# Side-chain substitutions at the interface of a minibinder and a Timema SAM domain-containing protein

The surface covered by the binder was largely helical, with aromatic and aliphatic side chains lying among polar and charged ones. It belonged to a SAM domain-containing protein from Timema, and the 88-residue minibinder met it mainly through helix 1, strands 1 and 4, and a loop. All structures, and every gain, loss or lack of change described here, were computed rather than measured.

Target sequence: MEPDSSTSELKRKPYPAFLRQPDGLNASQKELFLWAKHSYYLNKSVQRALSWGNPSSWSVLDVAKFVATIPGCELKAYIFIQEEIDGETFLMMAQSDLVKLMGFKLGPAVKIYNSIVLLRMKWNV

Starting binder sequence: SNKTLKQQRTFIIPKEQKDKMLDTVDEFIKIATDDPDIPKPPFKLDGVTTVTHTNGDTETKITVIIKFNKKTKTYKITITLEQTLLDN

Modelled complex:
């Protein structure tokens, strides 16, 4: 009946301690840690957004707000406002739409598309 | 298909860096499963290790394939992350 592991490391911090990159990592370790961190935050962005209601009903501003929560996409969220992308349109977008039509670099485009896939998985019952 | 999101990356690691890299893979697993208490898997240094974990309505499967190249004295580590959202 003890709150296991709750006493110590992760409580009361703005980020979980295990997400902070240690010092002295080589290049491959840094790349792996960065991938872990981006995957973690992408999933948290999607999980948080599930509380906003059905993404197909999101306004243009809701879509932009969601994109702004994705690491590395914060400064690109305004493009969704400019292109008037609402929730229905957002959920139908392919990765190629992000790159070819909206001018995203491949990195951000992959992250945004992965978030769309995760949203579809939850709501495409 | 639409029920599983899959990501994969491959790393080439000098033999001397293997233990530190596997510690980082352990950290990756804890982060990806959102469970800091998940035990470190017994990685197979010339084989396949798979971790499957469910946290709430998300199933996370991590596959770590490790191969050693005697000629170059390097480990090739391929990590596959698969995430599936479960319905209740």
């Amino acid at each position: 009946m003890e709150p296991d592991s709750s006493t110590s490391e992760l409580k009361r911090k703005p980020y979980p301690a295990f997400l902070r990159q240690p010092d002295g990592l080589n290049a491959s370790q840094k790349e792996l840690f960065l991938w872990a961190k981006h995957s973690y935050y992408l999933n948290k962005s999607v999980q948080r957004a599930l509380s906003w209601g059905n993404p197909s009903s999101w306004s243009v501003l809701d879509v932009a707000k969601f994109v702004a929560t994705i690491p590395g996409c914060e400064l690109k969220a305004y493009i969704f406002i400019q292109e008037e992308i609402d929730g229905e349109t957002f959920l139908m977008m392919a990765q190629s739409d992000l790159v070819k039509l909206m001018g995203f670099k491949l990195g951000p485009a992959v992250k945004i598309y992965n978030s769309i896939v995760l949203l579809r998985m939850k709501w495409n019952v | 298909s639409n029920k599983t999101l899959k990501q994969q990356r491959t790393f080439i690691i000098p033999k001397e860096q293997k233990d530190k890299m596997l510690d980082t893979v352990d950290e990756f697993i804890k982060i990806a499963t959102d469970d800091p208490d998940i035990p470190k898997p017994p990685f197979k240094l010339d084989g396949v290790t798979t971790v499957t974990h469910t946290n709430g309505d998300t199933e996370t499967k991590i596959t770590v394939i490790i191969k050693f190249n005697k000629k170059t004295k390097t480990y090739k580590i391929t990590i596959t992350l698969e995430q599936t959202l479960l319905d209740n």

Each trial altered the best design so far, called the baseline, and was compared with it. Substitutions always refer to the binder.

## The strands and helix around target Trp35

Trial 1 introduced Arg9Lys in strand 1, and predicted binding was unchanged. Like arginine, lysine formed a salt bridge with target Glu31 and lay against target Trp35. Both residues carry a positive charge on a long, flexible chain, which probably made them interchangeable. The baseline kept Arg9.

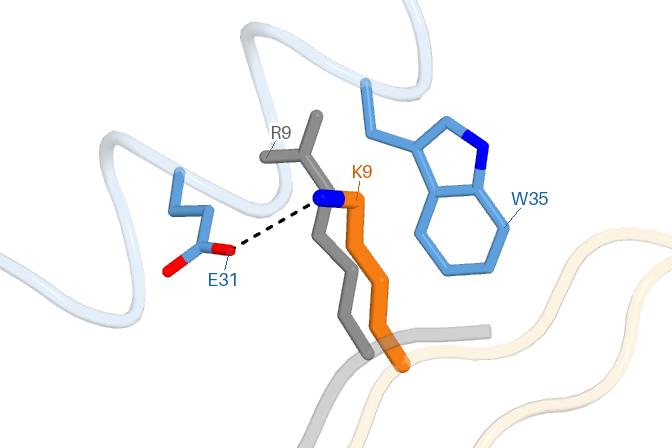
Binder Arg9Lys beside target Glu31 and Trp35, with the old side chain in gray, the new one in orange and target residues in blue. The close-ups each come from a single predicted structure, whose polar contacts are dashed; the text counts only contacts that most of the models share.

In trial 2, Gln7Thr in strand 1 reduced predicted binding and was discarded. Threonine preserved both the hydrogen bond and the packing that glutamine had made with target Trp35, while binder Lys20 lost a backbone hydrogen bond to target Gln29. The shorter, branched side chain may have fitted less well, but the contacts gave no clear explanation.

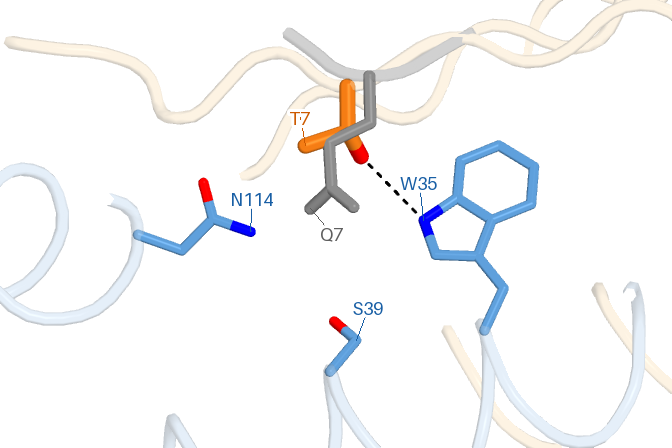
Binder Gln7Thr with target Trp35, Ser39 and Asn114.

Trial 3 combined Gln7Met with Phe28Tyr in helix 1, and the variant was expected to be a much weaker binder. It could not be placed reliably on the target. Methionine lacked the amide of Gln7, while tyrosine added a hydroxyl to a ring that had rested against target Leu32, Trp35 and Ala36. Either could have been responsible, and neither was kept.

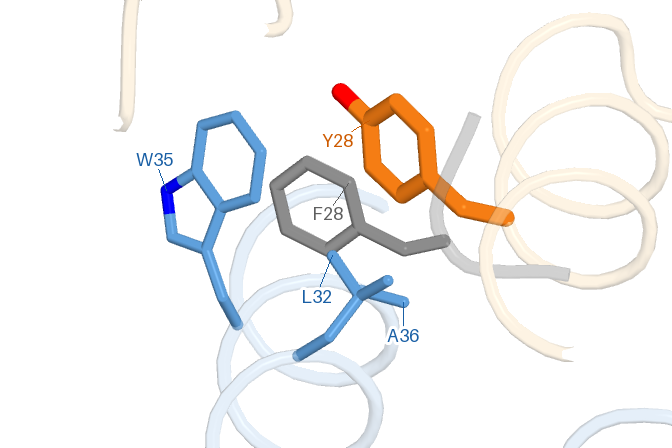
Binder Phe28Tyr with target Leu32, Trp35 and Ala36.

With Leu81Glu in strand 4, trial 4 left predicted binding unchanged. Leucine's nonpolar contact with target Trp35 gave way to hydrogen bonds with Trp35 and target Ser39. Meanwhile, binder Gln7 lost its hydrogen bond to Trp35, and binder Lys20 its backbone bond to target Gln29. Gains and losses may have cancelled, and the baseline stood.

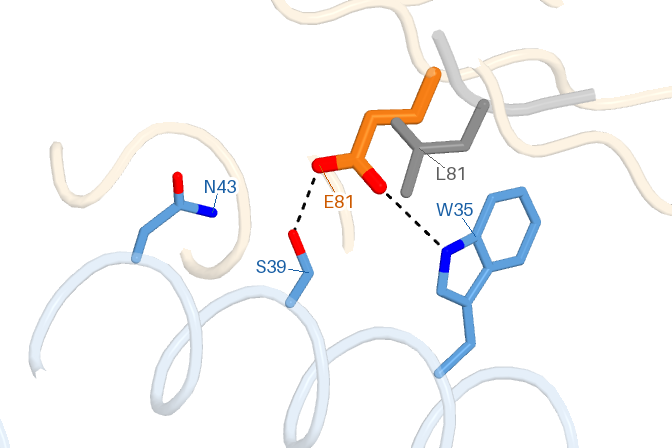
Binder Leu81Glu with target Trp35, Ser39 and Asn43.

## Helix 1 and the neighbouring strands

Trial 5 made the substitution Glu27Leu in helix 1, and predicted binding improved. Glutamate had only grazed target Phe18, whereas leucine settled against target Phe18, Pro22 and Phe33. These nonpolar rings offer little to a carboxylate, so covering them with a hydrophobic side chain was the likely source of the gain. This variant became the baseline.

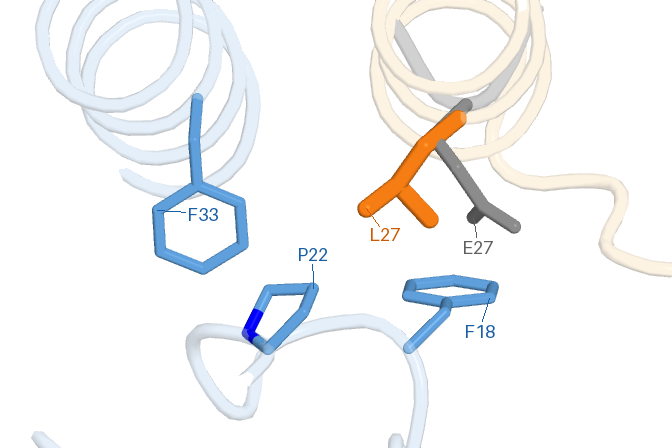
Binder Glu27Leu with target Phe18, Pro22 and Phe33.

Arg9Lys returned in trial 6, now alongside Leu27, with no appreciable effect on predicted binding. Lysine again reproduced the salt bridge to target Glu31 and the contact with target Trp35, so arginine remained.

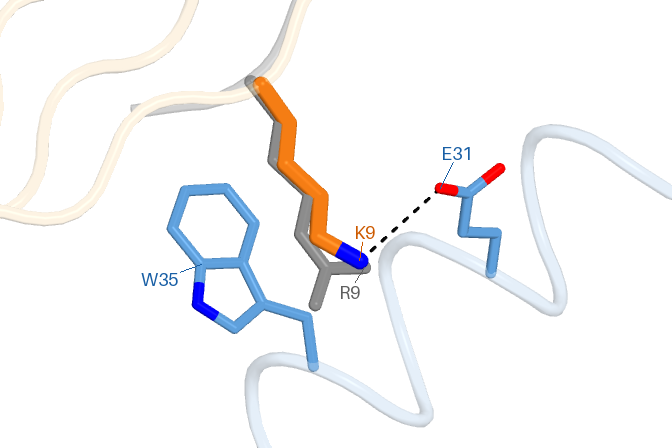
Binder Arg9Lys with target Glu31 and Trp35.

Trial 7 paired Ile31Pro in helix 1 with Gln83Asn in strand 4, and predicted binding fell sharply. No dependable arrangement of the complex emerged. Ile31 had nestled among target Phe18, Leu19, Phe33, Ala36 and Tyr40, whereas Gln83 lay only loosely near target Ser39, Asn43 and Met121. Proline, which disrupts helical hydrogen bonding, was the likelier cause, although it was not tested alone. Both substitutions were dropped.

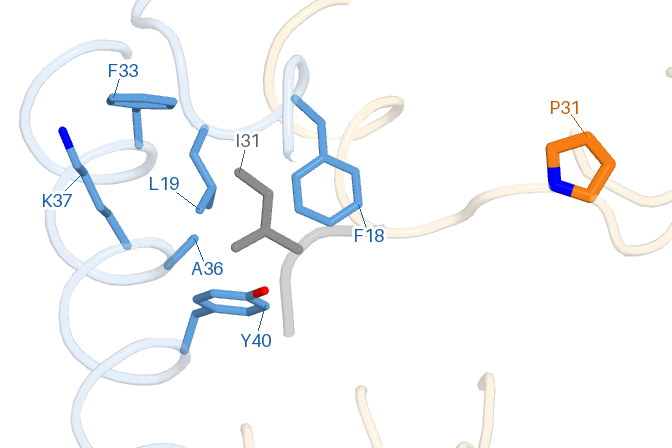
Binder Ile31Pro, laid onto the earlier design's pose, with target Phe18, Leu19, Phe33, Ala36 and Tyr40.

The variant in trial 8, carrying Ile31Phe and the loop substitution Asp34Ala, was expected to be a far weaker binder. Its position on the target was also uncertain. Phenylalanine may have been too bulky for the space that isoleucine filled, and alanine could not reproduce the salt bridge from Asp34 to target Lys44. Aspartate had also lain against target Tyr40. The effects could not be separated, and the pair was rejected.

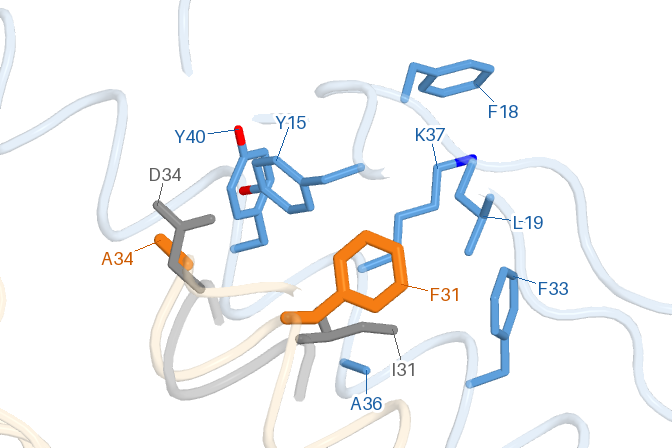
Binder Ile31Phe and Asp34Ala with target residues including Phe18, Phe33, Lys37 and Tyr40.

Trial 9 shortened a strand 1 side chain through Ile12Val, leaving predicted binding essentially the same. Isoleucine had brushed target Ser28, and valine made no persistent contact with the target. That marginal contact apparently contributed little, and Ile12 was retained.

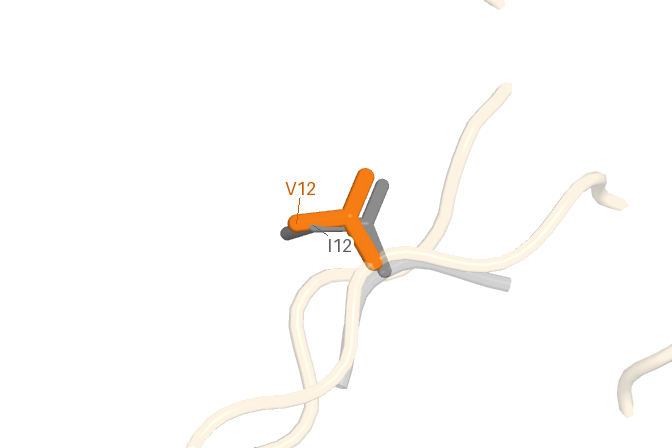
Binder Ile12Val, with no target residue close enough to be drawn.

In trial 10, Gln83Glu gave a design expected to be a stronger binder. Gln83 had formed a hydrogen bond with target Asn43 in the starting design, but in the baseline it only skirted this region. Glutamate restored that bond, perhaps because a carboxylate of the same reach was a better acceptor for the asparagine amide. Glu83 was carried forward.

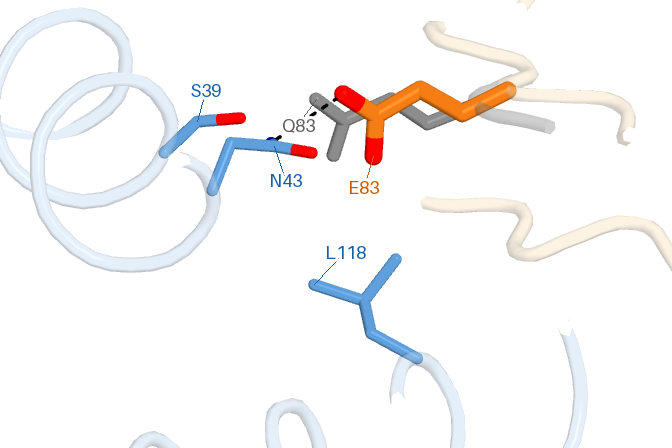
Binder Gln83Glu with target Ser39, Asn43 and Leu118.

## Contacts with the target's aromatic residues

Trial 11 brought together Gln7Phe and the helix 1 substitution Lys20Asn, and predicted binding was greatly reduced. Phenylalanine still lay against target Trp35 but could not hydrogen-bond to it, and binder Leu81 lost its contact with the same residue. Asn20 gained a backbone hydrogen bond to target Gln29, which lysine had scarcely reached. Crowding around Trp35 was a plausible cause, though the pairing left this unproven. The baseline was kept.

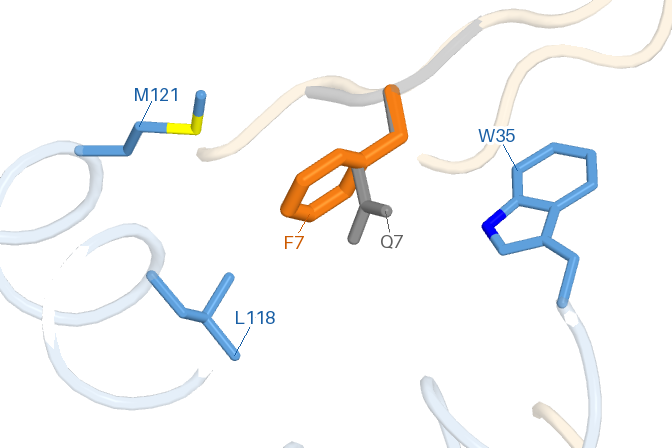
Binder Gln7Phe with target Trp35, Leu118 and Met121, the old binder being laid onto the new pose.

Phe28Tyr and the loop substitution Pro36Met, tested in trial 12, produced a large reduction in predicted binding. Tyrosine kept the contacts with target Leu32, Trp35 and Ala36, and methionine kept proline's contact with target Phe18, but binder Leu27 lost touch with target Pro22. A hydroxyl in nonpolar surroundings or a more flexible loop might have been costly, though the contacts scarcely explained so large a loss. Neither substitution was adopted.

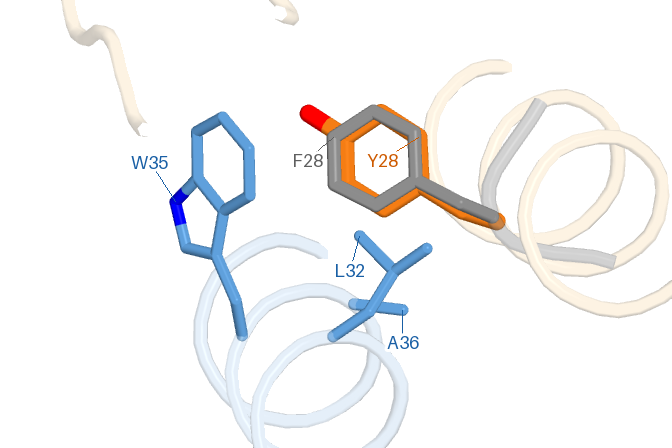
Binder Phe28Tyr beside target Leu32, Trp35 and Ala36.

For Gln8Arg in strand 1, trial 13 showed no real change in predicted binding. Both side chains made only glancing contact with target Trp35, suggesting that the added charge had little to engage. Binder Lys20 came to rest against target Gln29 without evident benefit, and Gln8 stayed.

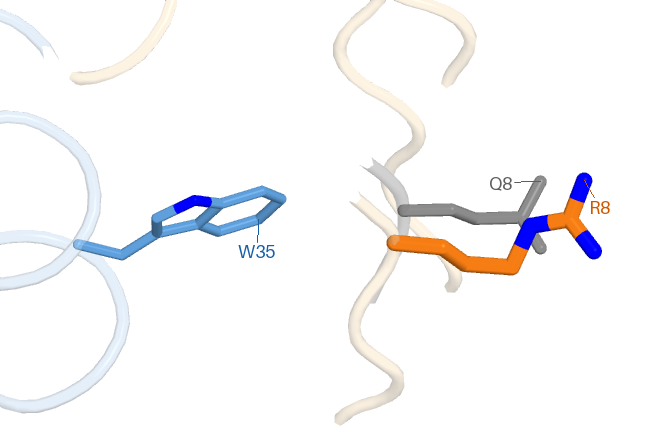
Binder Gln8Arg with target Trp35.

## Strand 4 and the margins of the interface

Trial 14 joined Leu81Met and Leu85Gln in strand 4, and predicted binding was improved. The partners stayed the same, with position 81 against target Trp35 and position 85 against target Met121. Flexible methionine may have conformed better to the tryptophan ring, or glutamine may have suited a partly exposed site. The contacts did not settle the matter, and both substitutions entered the baseline together.

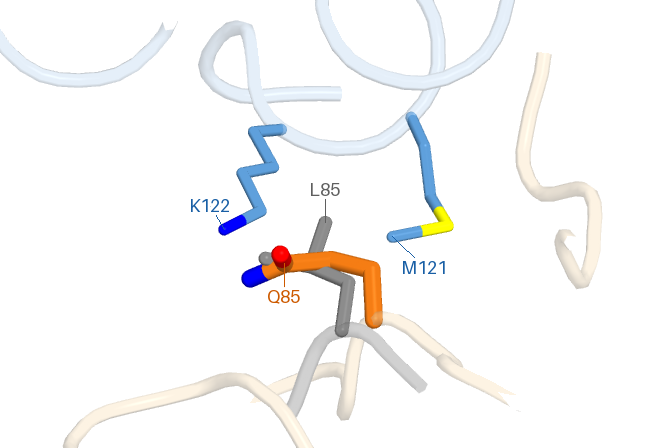
Binder Leu85Gln with target Met121 and Lys122.

Predicted binding held steady in trial 15, which tested Arg9Met. Methionine gave up the salt bridge but lay against both target Glu31 and Trp35. Together with the lysine trials, this suggested that a long, flexible chain was sufficient here and that the charge was dispensable. Arg9 nevertheless stayed in the baseline.

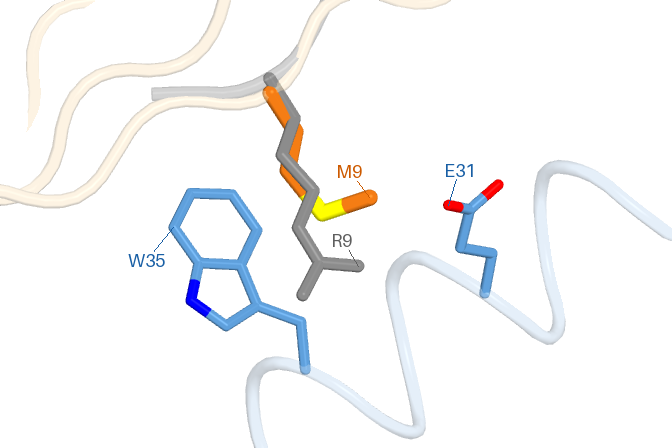
Binder Arg9Met with target Glu31 and Trp35.

Trial 16 placed Thr24Leu in helix 1, and predicted binding was neither improved nor reduced. Threonine had touched target Gln29 and Leu32, while leucine touched Gln29 and target Leu25. Binder Val25 also lost its contact with Leu32. The larger side chain seemed to shift the packing without adding to it, and it was not kept.

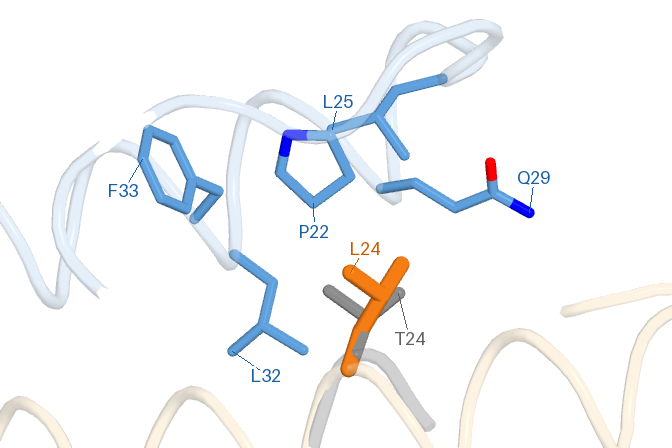
Binder Thr24Leu with target residues including Leu25, Gln29 and Leu32.

Asn2Tyr, in the N-terminal loop, left predicted binding about the same in trial 17. Asparagine had been at the fringe of target Met121, and tyrosine found no lasting partner. Hydrogen bonds to target Gln29 appeared from binder Thr24 and, through the backbone, from Lys20, but brought no evident advantage. The baseline stood.

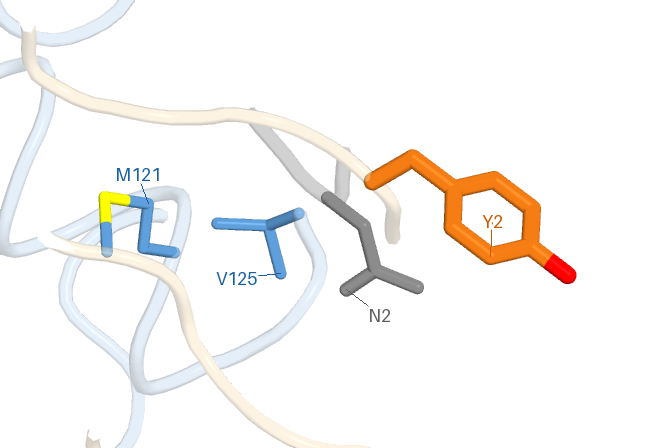
Binder Asn2Tyr with target Met121 and Val125.

Trial 18 combined Arg9Tyr with Lys30Val in helix 1, yielding a design expected to be a much weaker binder. The complex could not be modelled with confidence. Lost charge at position 9 was an unlikely explanation, since methionine had been tolerated. A rigid ring may have fitted poorly beside target Glu31 and Trp35, or valine may have destabilized the helix where Lys30 had lightly touched target Phe18. Both were discarded.

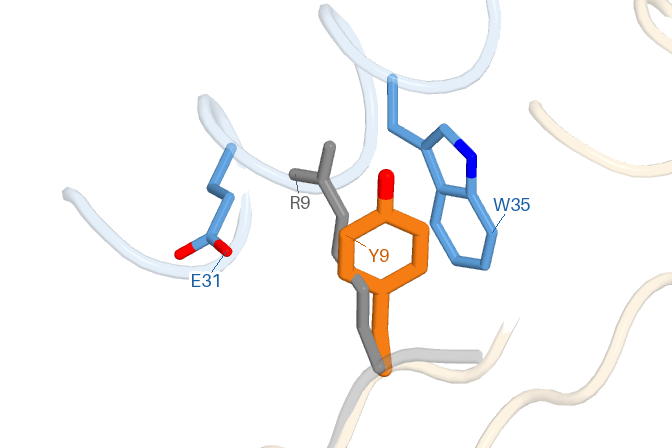
Binder Arg9Tyr, laid onto the earlier design's pose, with target Glu31 and Trp35.

## The interface as a whole

The best design was that of trial 14, which carried Glu27Leu, Leu81Met, Gln83Glu and Leu85Gln. Its interface was modelled with confidence, and it was expected to be a much stronger binder than the starting design.

Final binder sequence: SNKTLKQQRTFIIPKEQKDKMLDTVDLFIKIATDDPDIPKPPFKLDGVTTVTHTNGDTETKITVIIKFNKKTKTYKITITMEETQLDN

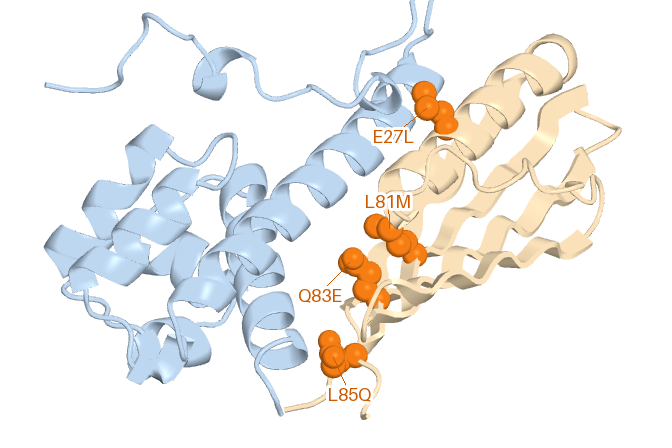
The final complex, with the target in pale blue, the binder in pale orange and side chains that differ from the start as orange spheres.

The predictions favored nonpolar coverage of the target's hydrophobic face. Binder Leu27 covered target Pro22 and Phe33, Ile31 sat among target Phe18, Leu19, Phe33, Ala36 and Tyr40, and Phe28 met target Leu32, Trp35 and Ala36. Binder Phe11, Met21, Val25 and Ile79 also surrounded target Leu32, and Leu5 reached target Val117 and Leu118, although these positions were never varied.

Beside target Trp35, the predictions favored glutamine at binder position 7 and accepted a long, flexible side chain, charged or not, at position 9. Along strand 4 they preferred glutamate at 83, facing target Asn43, and methionine at 81 together with glutamine at 85. Binder Asp34 supplied a salt bridge to target Lys44, while the substitutions tried at 2, 8, 12 and 24 offered nothing.

The predictions argued against a carboxylate at binder position 27 and threonine at 7. They also disfavored methionine or phenylalanine at 7, tyrosine at 9 or 28, and proline or phenylalanine at 31, although each of these was seen only in a pair, so its partner may have accounted for the loss.